# Side-chain replacements in an antibody Fv against flavodoxin

The target was flavodoxin from Lachnospiraceae: MSTCIVYYSKHHENTKKVLDAIKAVDSDVVLIDSTQKREADLHGYDRIGFASGIYYSKFAEQILNFAKINLPPQKDVFYIATSGNPLKRYFDSIAEIAEDKQCNELGRFQCKGFDTFGPFKLVGGIQKGHPTEDEITDAVEFYKSL

The starting Fv, with heavy (H:) and light (L:) chains each numbered sequentially, was: VH: QVQLQESGPGLVKPSETLSLTCTVSGFFIKYYDSHWVRQAPGKGLEWLGVIDSDGTTTYNTPFTSRLTISVDTSKNQFSLKLSSVTAADTAVYYCAREFKDALRHWGQGTLVTVSS VL: EIVLTQSPDFQSVTPKEKVTITCRASQSVGSYLHWYQQKPDQSPKLLIKHASTLQSGIPSRFSGSGSGTDFTLTINSLEAEDAATYYCQQNVNNRGTFGQGTKLEIK

Predicted starting complex, target first:
């Protein structure tokens, strides 16, 4: 079973911390940095993950555009999000793209991450210390359950 | 791909309970609000109720005393029970998934006839 | 409770004409008004959400407008396949009330 995870991780590296822990338990997973690649051939992967922080209530535009361009139809997909204030609807952005391509969702996971985006910058951020070790452990357990 | 499918008896006797199950695939029901809508023959769409992703139900006012919507997330199913049925409850029953505030995905519908 | 009233209830239409269907809400629904098409013996299909957002796979001849209490669905250059019943729906306060429907038939 071959898996890739396409990701976008900005300052504070919340998403990358989660993915590094997944890579530590599955050394065969391929991590694709969407800031360094705009196109990739994903046809050879059995499972395709998308991992991102949340911006304007959506996955990062880099991930959404990468998925529009590169996600093959009828693939198995999963989603990982980090945000200062996790909400269920944040996944709707990426889920819509995958569902328009008739993909099958295997699951989704979100946790808190240190967030200084937008109005949170004015108060010095929220969720300092996140993701915690427990949240990272939960992400690894989510990945293993796929 | 996203799919919803209604199942249950097509014929129910008056005064009994109508019971339907919606089985979904291509997504996990626990992340979305799930609706029941019906349509009597030759009539318009009538919203029955919703169970949200947290398990909270909201029912259309005429049905509050007779309608129960429930979910089984381990089976990826949600259900409808309508008690004390009459001929006026004869309809095609649809399950539907709310996505981004609208009912984007619908089952094919199942006709339930209330008759002796 | 919010009541949606559509107009007209029924309209016989000629291909290639512009068709307008209205939906009036008894109180403001903001932009939370959605339009569905239902062909005979089929499930409803979402056309427009949030008053004006055309859904993927829906022909561009369909458009929606309005906010608050008055909403319009427009079909520019009607095609024979558009013969169907059209419903508006609002979902304010976790309720999913429908209008009574507008049936379009081809002359």
């Amino acid at each position: 079973m071959s898996t890739c995870i396409v990701y976008y991780s900005k300052h504070h590296e919340n998403t990358k911390k989660v993915l590094d822990a997944i890579k530590a338990v599955d050394s065969d997973v391929v991590l694709i940095d969407s800031t360094q690649k705009r196109e990739a051939d994903l046809h050879g992967y059995d499972r395709i993950g998308f991992a991102s922080g949340i911006y304007y209530s959506k996955f990062a535009e880099q991930i959404l555009n990468f998925a529009k361009i590169n996600l093959p139809p009828q693939k198995d997909v999963f989603y990982i999000a980090t945000s200062g204030n996790p909400l269920k609807r944040y996944f709707d952005s990426i889920a819509e793209i995958a569902e328009d391509k008739q993909c099958n969702e295997l699951g989704r996971f979100q946790c808190k991450g240190f967030d200084t985006f937008g109005p949170f910058k004015l108060v010095g951020g929220i969720q300092k210390g996140h993701p915690t070790e427990d949240e990272i452990t939960d992400a690894v357990e989510f990945y293993k359950s796929l | 791909q996203v799919q919803l499918q209604e199942s249950g008896p097509g014929l129910v006797k008056p005064s009994e309970t109508l019971s339907l199950t919606c089985t979904v695939s291509g997504f996990f029901i626990k992340y979305y609000d799930s609706h029941w809508v019906r349509q009597a023959p030759g009539k318009g769409l009538e919203w029955l109720g919703v169970i949200d992703s947290d398990g909270t139900t909201t029912y259309n006012t005429p049905f509050t005393s007779r309608l129960t919507i429930s979910v089984d997330t381990s089976k990826n199913q949600f259900s409808l029970k309508l008690s004390s049925v009459t001929a006026a409850d004869t309809a095609v029953y649809y399950c539907a998934r709310e996505f981004k505030d609208a009912l984007r995905h619908w089952g094919q519908g199942t006709l339930v006839t209330v008759s002796s | 409770e919010i009541v949606l009233t559509q107009s007209p209830d029924f309209q016989s239409v000629t291909p290639k004409e512009k068709v307008t269907i209205t939906c009036r809400a008894s109180q403001s629904v903001g932009s939370y008004l959605h339009w569905y098409q239902q062909k005979p013996d089929q499930s409803p299909k979402l056309l427009i959400k949030h008053a004006s957002t055309l859904q993927s796979g829906i022909p561009s001849r369909f458009s929606g407008s309005g906010s608050g209490t008055d909403f319009t669905l427009t079909i520019n250059s009607l095609e024979a396949e558009d013969a169907a019943t059209y419903y508006c729906q609002q979902n304010v306060n976790n309720r999913g009330t429908f209008g009574q429907g507008t049936k379009l038939e081809i002359k």

All structures and effects on binding were computed rather than measured, and may be mistaken.

## H:F99L

Replacing H:F99 in CDR-H3 with leucine gave a design that ranked far lower than the start. The phenylalanine had rested against D92, A95 and E96 on a target helix. The variant could not be placed reliably, so its contacts were unknown, although a smaller side chain may have covered the helix less well. The starting design remained the incumbent.

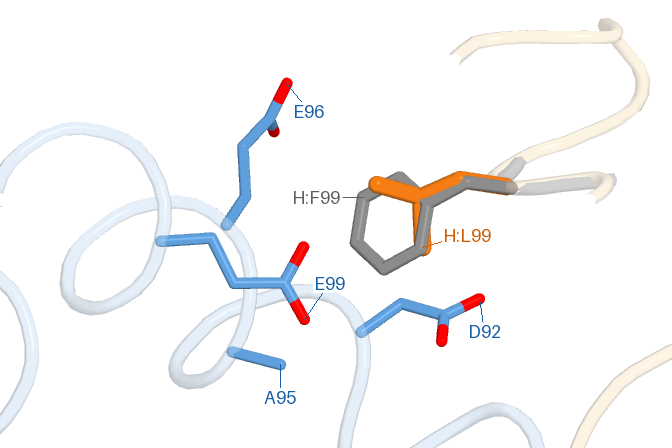
H:F99L is overlaid on the earlier pose, with the old side chain in gray, the new one in orange and target D92, A95, E96 and E99 in blue. These views use one predicted model apiece and draw its polar contacts as dashes; the text goes by what most predictions agree on, which may be fewer bonds.

## H:F99L + H:K100S

When H:F99L was paired with the adjacent replacement H:K100S, predicted affinity increased greatly. The lysine had lain against target D92 and E96, forming a salt bridge with the latter. Serine instead hydrogen-bonded to E96 and, through its backbone, to D92, while H:L99 packed against both. Elsewhere, H:D33 and H:D52 gained salt bridges with target K88, H:Y31 reached target E105, and H:F28 lost contact with target E105 and G107.

Since leucine alone had ranked far lower, serine made the difference in that background, perhaps by letting the loop settle closer to the helix. This design became the incumbent, and both replacements were carried forward.

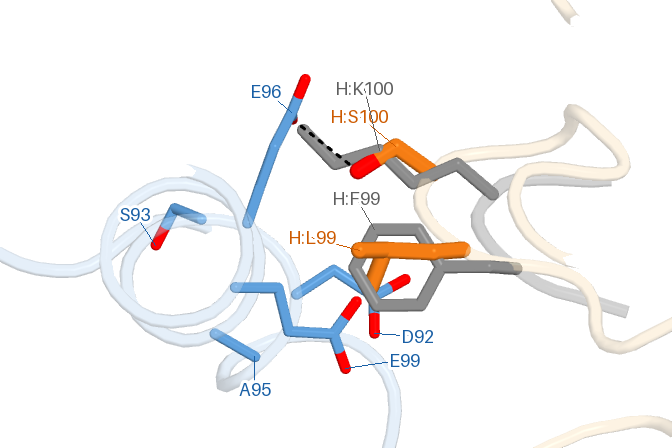
H:F99L + H:K100S is shown with target D92, S93, A95, E96 and E99.

## H:Y31R

The modelled interaction became much weaker with H:Y31R in CDR-H1. Tyrosine had packed against target E105, G107 and R108 and hydrogen-bonded to the R108 backbone. No dependable structure emerged for the variant. Arginine probably matched the flat ring poorly and brought positive charge too near target R108.

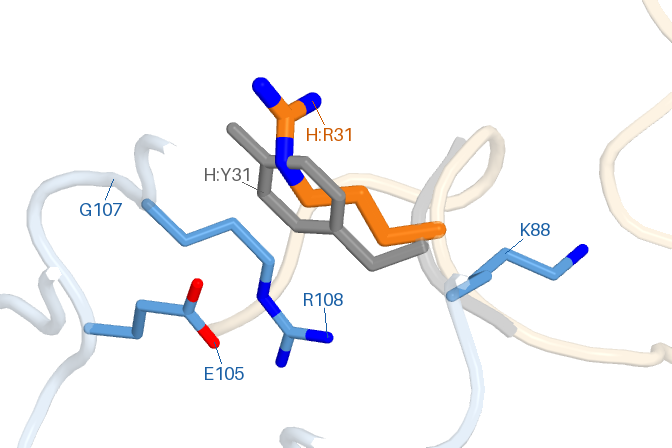
H:Y31R is superimposed on the earlier pose beside target K88, E105, G107 and R108.

## H:Y31E + H:Y32Q

A design carrying H:Y31E + H:Y32Q ranked far below the incumbent. Both CDR-H1 tyrosines had hydrogen-bonded to target R108. Glutamate might in principle pair with that arginine, but the complex was too uncertain to show any such contact. Losing either ring could have been responsible.

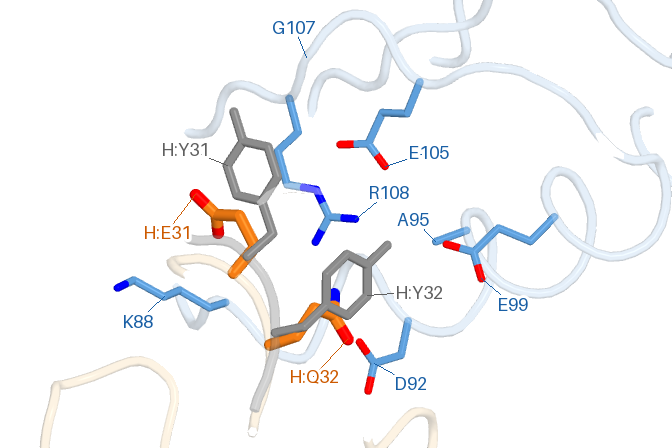
H:Y31E + H:Y32Q appears with target residues including E105, G107 and R108.

## H:R97N + H:L99Y

Predicted affinity decreased sharply with H:R97N + H:L99Y in CDR-H3. The arginine had formed a salt bridge with target E99, which a short, neutral asparagine could not reproduce. Tyrosine added bulk where leucine had met target D92 and E96. Without a trustworthy pose or separate replacements, lost charge could not be distinguished from crowding.

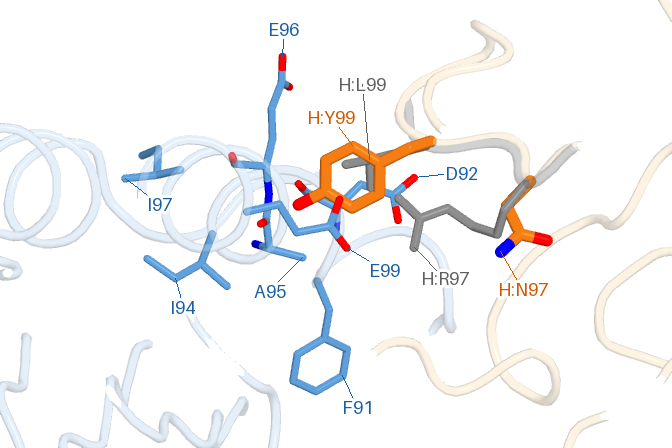
H:R97N + H:L99Y is laid over the earlier pose near target D92, A95, E96 and E99.

## H:Y32F + H:S100D

Together, H:Y32F and H:S100D made the modelled interaction far weaker. Phenylalanine lacked the hydroxyl that presumably linked H:Y32 to target R108. Aspartate put a negative charge where serine had hydrogen-bonded to the acidic target residues D92 and E96. Either change could have been costly, and the new binding geometry was unresolved.

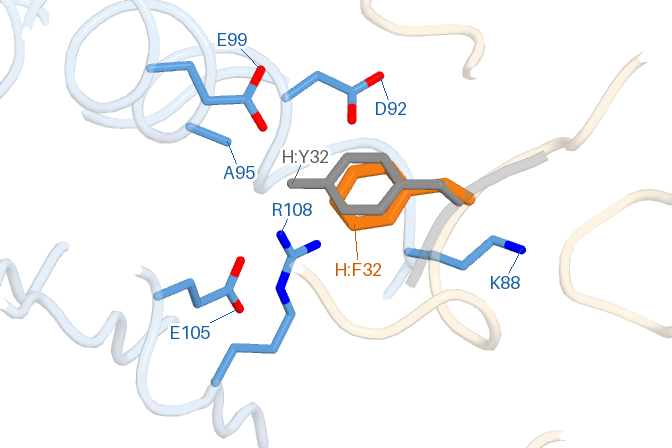
H:Y32F is overlaid on the earlier pose among target residues including D92, E105 and R108.

## H:Y31T

The single replacement H:Y31T ranked far lower than the incumbent. Threonine retained a hydroxyl, but was probably too short to reach the backbone of target R108 or cover E105 and G107 as tyrosine had. No convincing pose was available to check this interpretation.

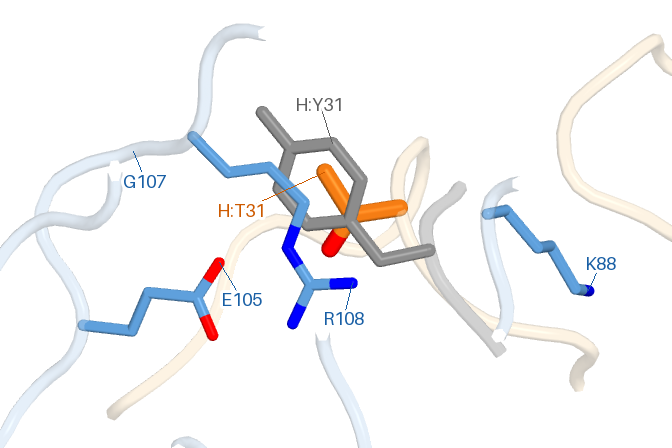
H:Y31T is shown beside target K88, E105, G107 and R108.

## H:Y31W + H:S100E

Combining H:Y31W with H:S100E caused a large decrease in predicted affinity, and the new contacts could not be assigned. Tryptophan offered target R108 a larger ring with different hydrogen-bonding geometry. Glutamate, like aspartate before it, risked repulsion from target D92 and E96. Neither acidic replacement was tested alone, so that repulsion remained an inference.

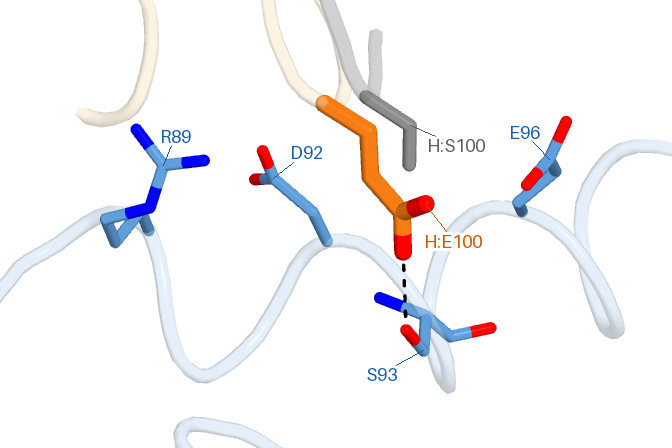
H:S100E appears with target R89, D92, S93 and E96.

## H:S53K

With H:S53K in CDR-H2, the modelled interaction grew much weaker. Serine had only grazed target K88, so the loss of its contact hardly explained the result. The variant had no reliable placement, but the added lysine may have repelled target K88 or competed with it for H:D33 and H:D52.

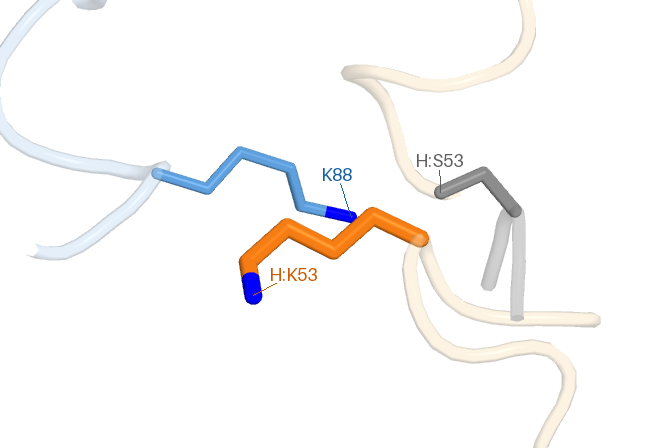
H:S53K is superimposed on the earlier pose next to target K88.

## H:L99Q + H:R104P

The CDR-H3 pair H:L99Q + H:R104P ranked far lower. Leucine had packed against target D92 and E96, while arginine had formed salt bridges with target E96, E99 and D100. Glutamine made the packing position polar, and proline removed the positive charge while restricting the backbone. Any of these effects might have mattered, as the model settled on no clear arrangement.

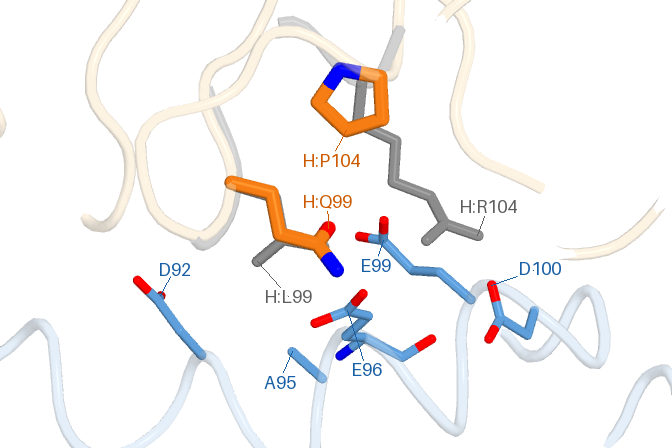
H:L99Q + H:R104P is laid over the earlier pose with target D92, A95, E96, E99 and D100.

## H:F28N + H:Y32H

Predicted affinity decreased steeply after H:F28N + H:Y32H in CDR-H1. Phenylalanine had leaned on target L106, a hydrophobic partner less suited to asparagine. Histidine may have been too short to preserve the tyrosine's hydrogen bond to target R108. The variant's contacts were uncertain, and neither replacement could be singled out.

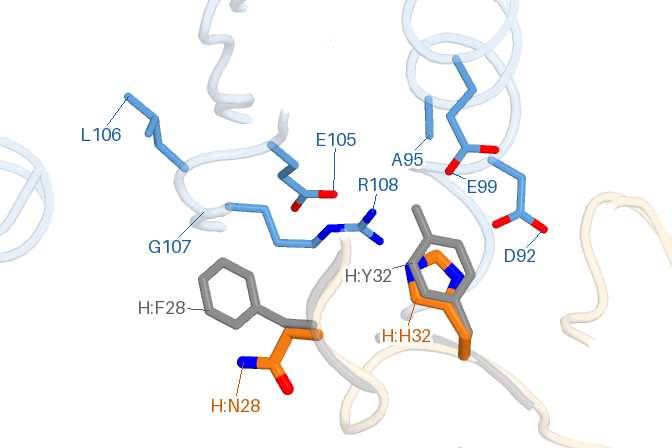
H:F28N + H:Y32H is overlaid on the earlier pose near target E105, L106, G107 and R108.

## H:K30S

The modelled interaction became stronger with H:K30S in CDR-H1. Both lysine and serine made only glancing contact with target K88, so direct contacts did not explain the gain. Removing a positive charge near K88 may have eased repulsion, consistent with the opposite effect of H:S53K. This design became the incumbent, carrying H:K30S + H:F99L + H:K100S.

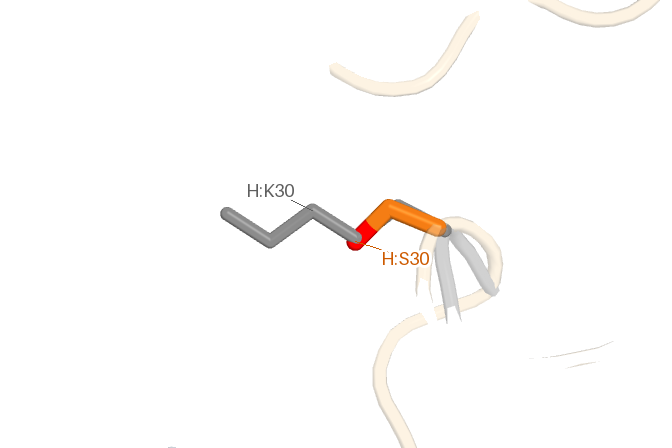
H:K30S is shown with no target residue near enough to be drawn.

## H:Y31F

The conservative replacement H:Y31F ranked lower than the new incumbent. Phenylalanine still packed against target E105 and R108, but lost the contact with G107 and the hydrogen bond to the R108 backbone. H:S100 also lost its backbone hydrogen bond to target D92. New packing of H:Q1 against target Q102 and a main-chain hydrogen bond between H:G26 and target E105 apparently did not compensate.

The penalty was smaller than those seen earlier with arginine or threonine, suggesting that the ring and its hydroxyl each contributed.

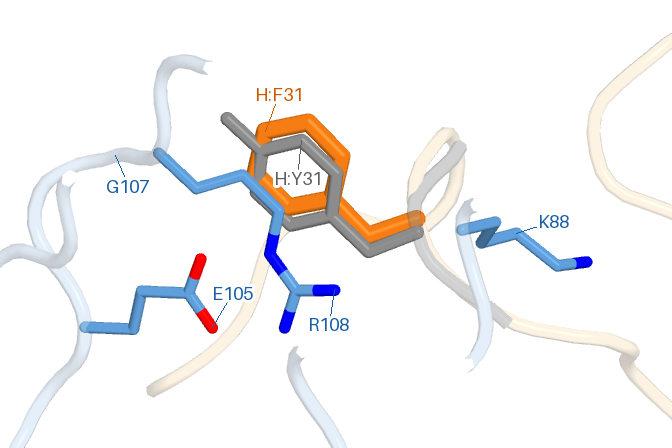
H:Y31F appears beside target K88, E105, G107 and R108.

## H:R104H + L:S56H

Predicted affinity decreased when H:R104H in CDR-H3 was combined with L:S56H in CDR-L2. The arginine's salt bridges to target E96, E99 and D100 gave way to a marginal contact with E96, and H:S100 lost its hydrogen bond to that residue. L:H56 packed against target D100, which serine had only brushed. A mostly neutral histidine probably served this acidic patch less well than arginine, although the replacements were not tested separately.

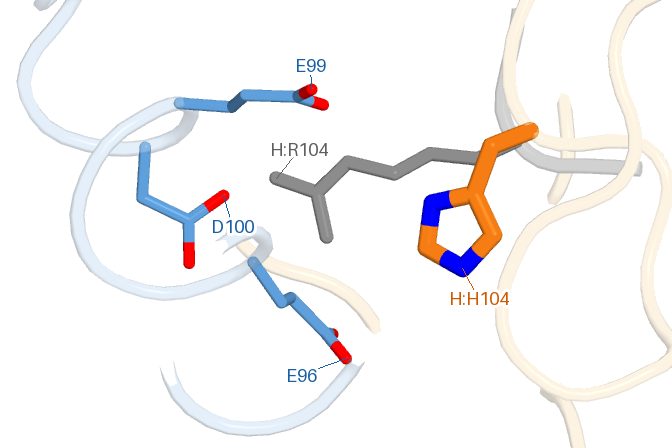
H:R104H is shown with target E96, E99 and D100.

## H:S30A + H:Y31L

The design with H:S30A + H:Y31L ranked far below the incumbent and yielded no credible pose. Serine had scarcely met target K88, whereas tyrosine had engaged target E105, G107 and R108. Leucine, lacking both ring and hydroxyl, was the likelier cause given the other results at H:Y31, but a contribution from alanine could not be excluded.

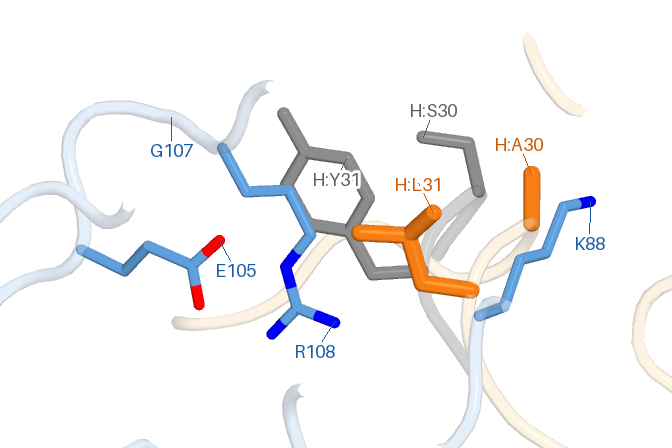
H:S30A + H:Y31L appears with target K88, E105, G107 and R108.

## H:K30S + H:F99L + H:K100S

The best design overall carried H:K30S + H:F99L + H:K100S. It ranked far higher than the start, and its interface was predicted with moderate confidence.

Its sequence was: VH: QVQLQESGPGLVKPSETLSLTCTVSGFFISYYDSHWVRQAPGKGLEWLGVIDSDGTTTYNTPFTSRLTISVDTSKNQFSLKLSSVTAADTAVYYCARELSDALRHWGQGTLVTVSS VL: EIVLTQSPDFQSVTPKEKVTITCRASQSVGSYLHWYQQKPDQSPKLLIKHASTLQSGIPSRFSGSGSGTDFTLTINSLEAEDAATYYCQQNVNNRGTFGQGTKLEIK

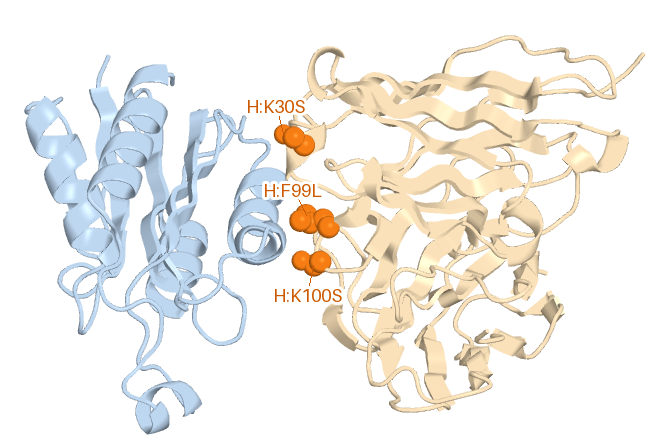
The whole complex is shown with the target in pale blue, the binder in pale orange and the side chains that differ from the start as orange spheres.

Along the target's acidic helix, the predictions favored arginines at H:R97 and H:R104, which between them paired with E96, E99 and D100. The framework added a salt bridge from L:K49 to target E96 and packing from H:V2 against target E99. Positive charge was not preferred everywhere, however: beside the hydrophobic H:L99, a small, neutral hydrogen-bonding residue at H:S100 ranked far above lysine.

Across target E105 to R108, the predictions favored aromatic side chains. The evidence was clearest for tyrosine at H:Y31, since H:F28 and H:Y32 were changed only in pairs. Around target K88, the preferred designs presented the acidic H:D33 and H:D52, with small, uncharged residues at H:S30 and H:S53.

The predictions argued against placing lysine near target K88 or giving up the ring or hydroxyl of H:Y31. More tentatively, they disfavored removing the CDR-H3 arginines or putting an acidic side chain in place of H:S100.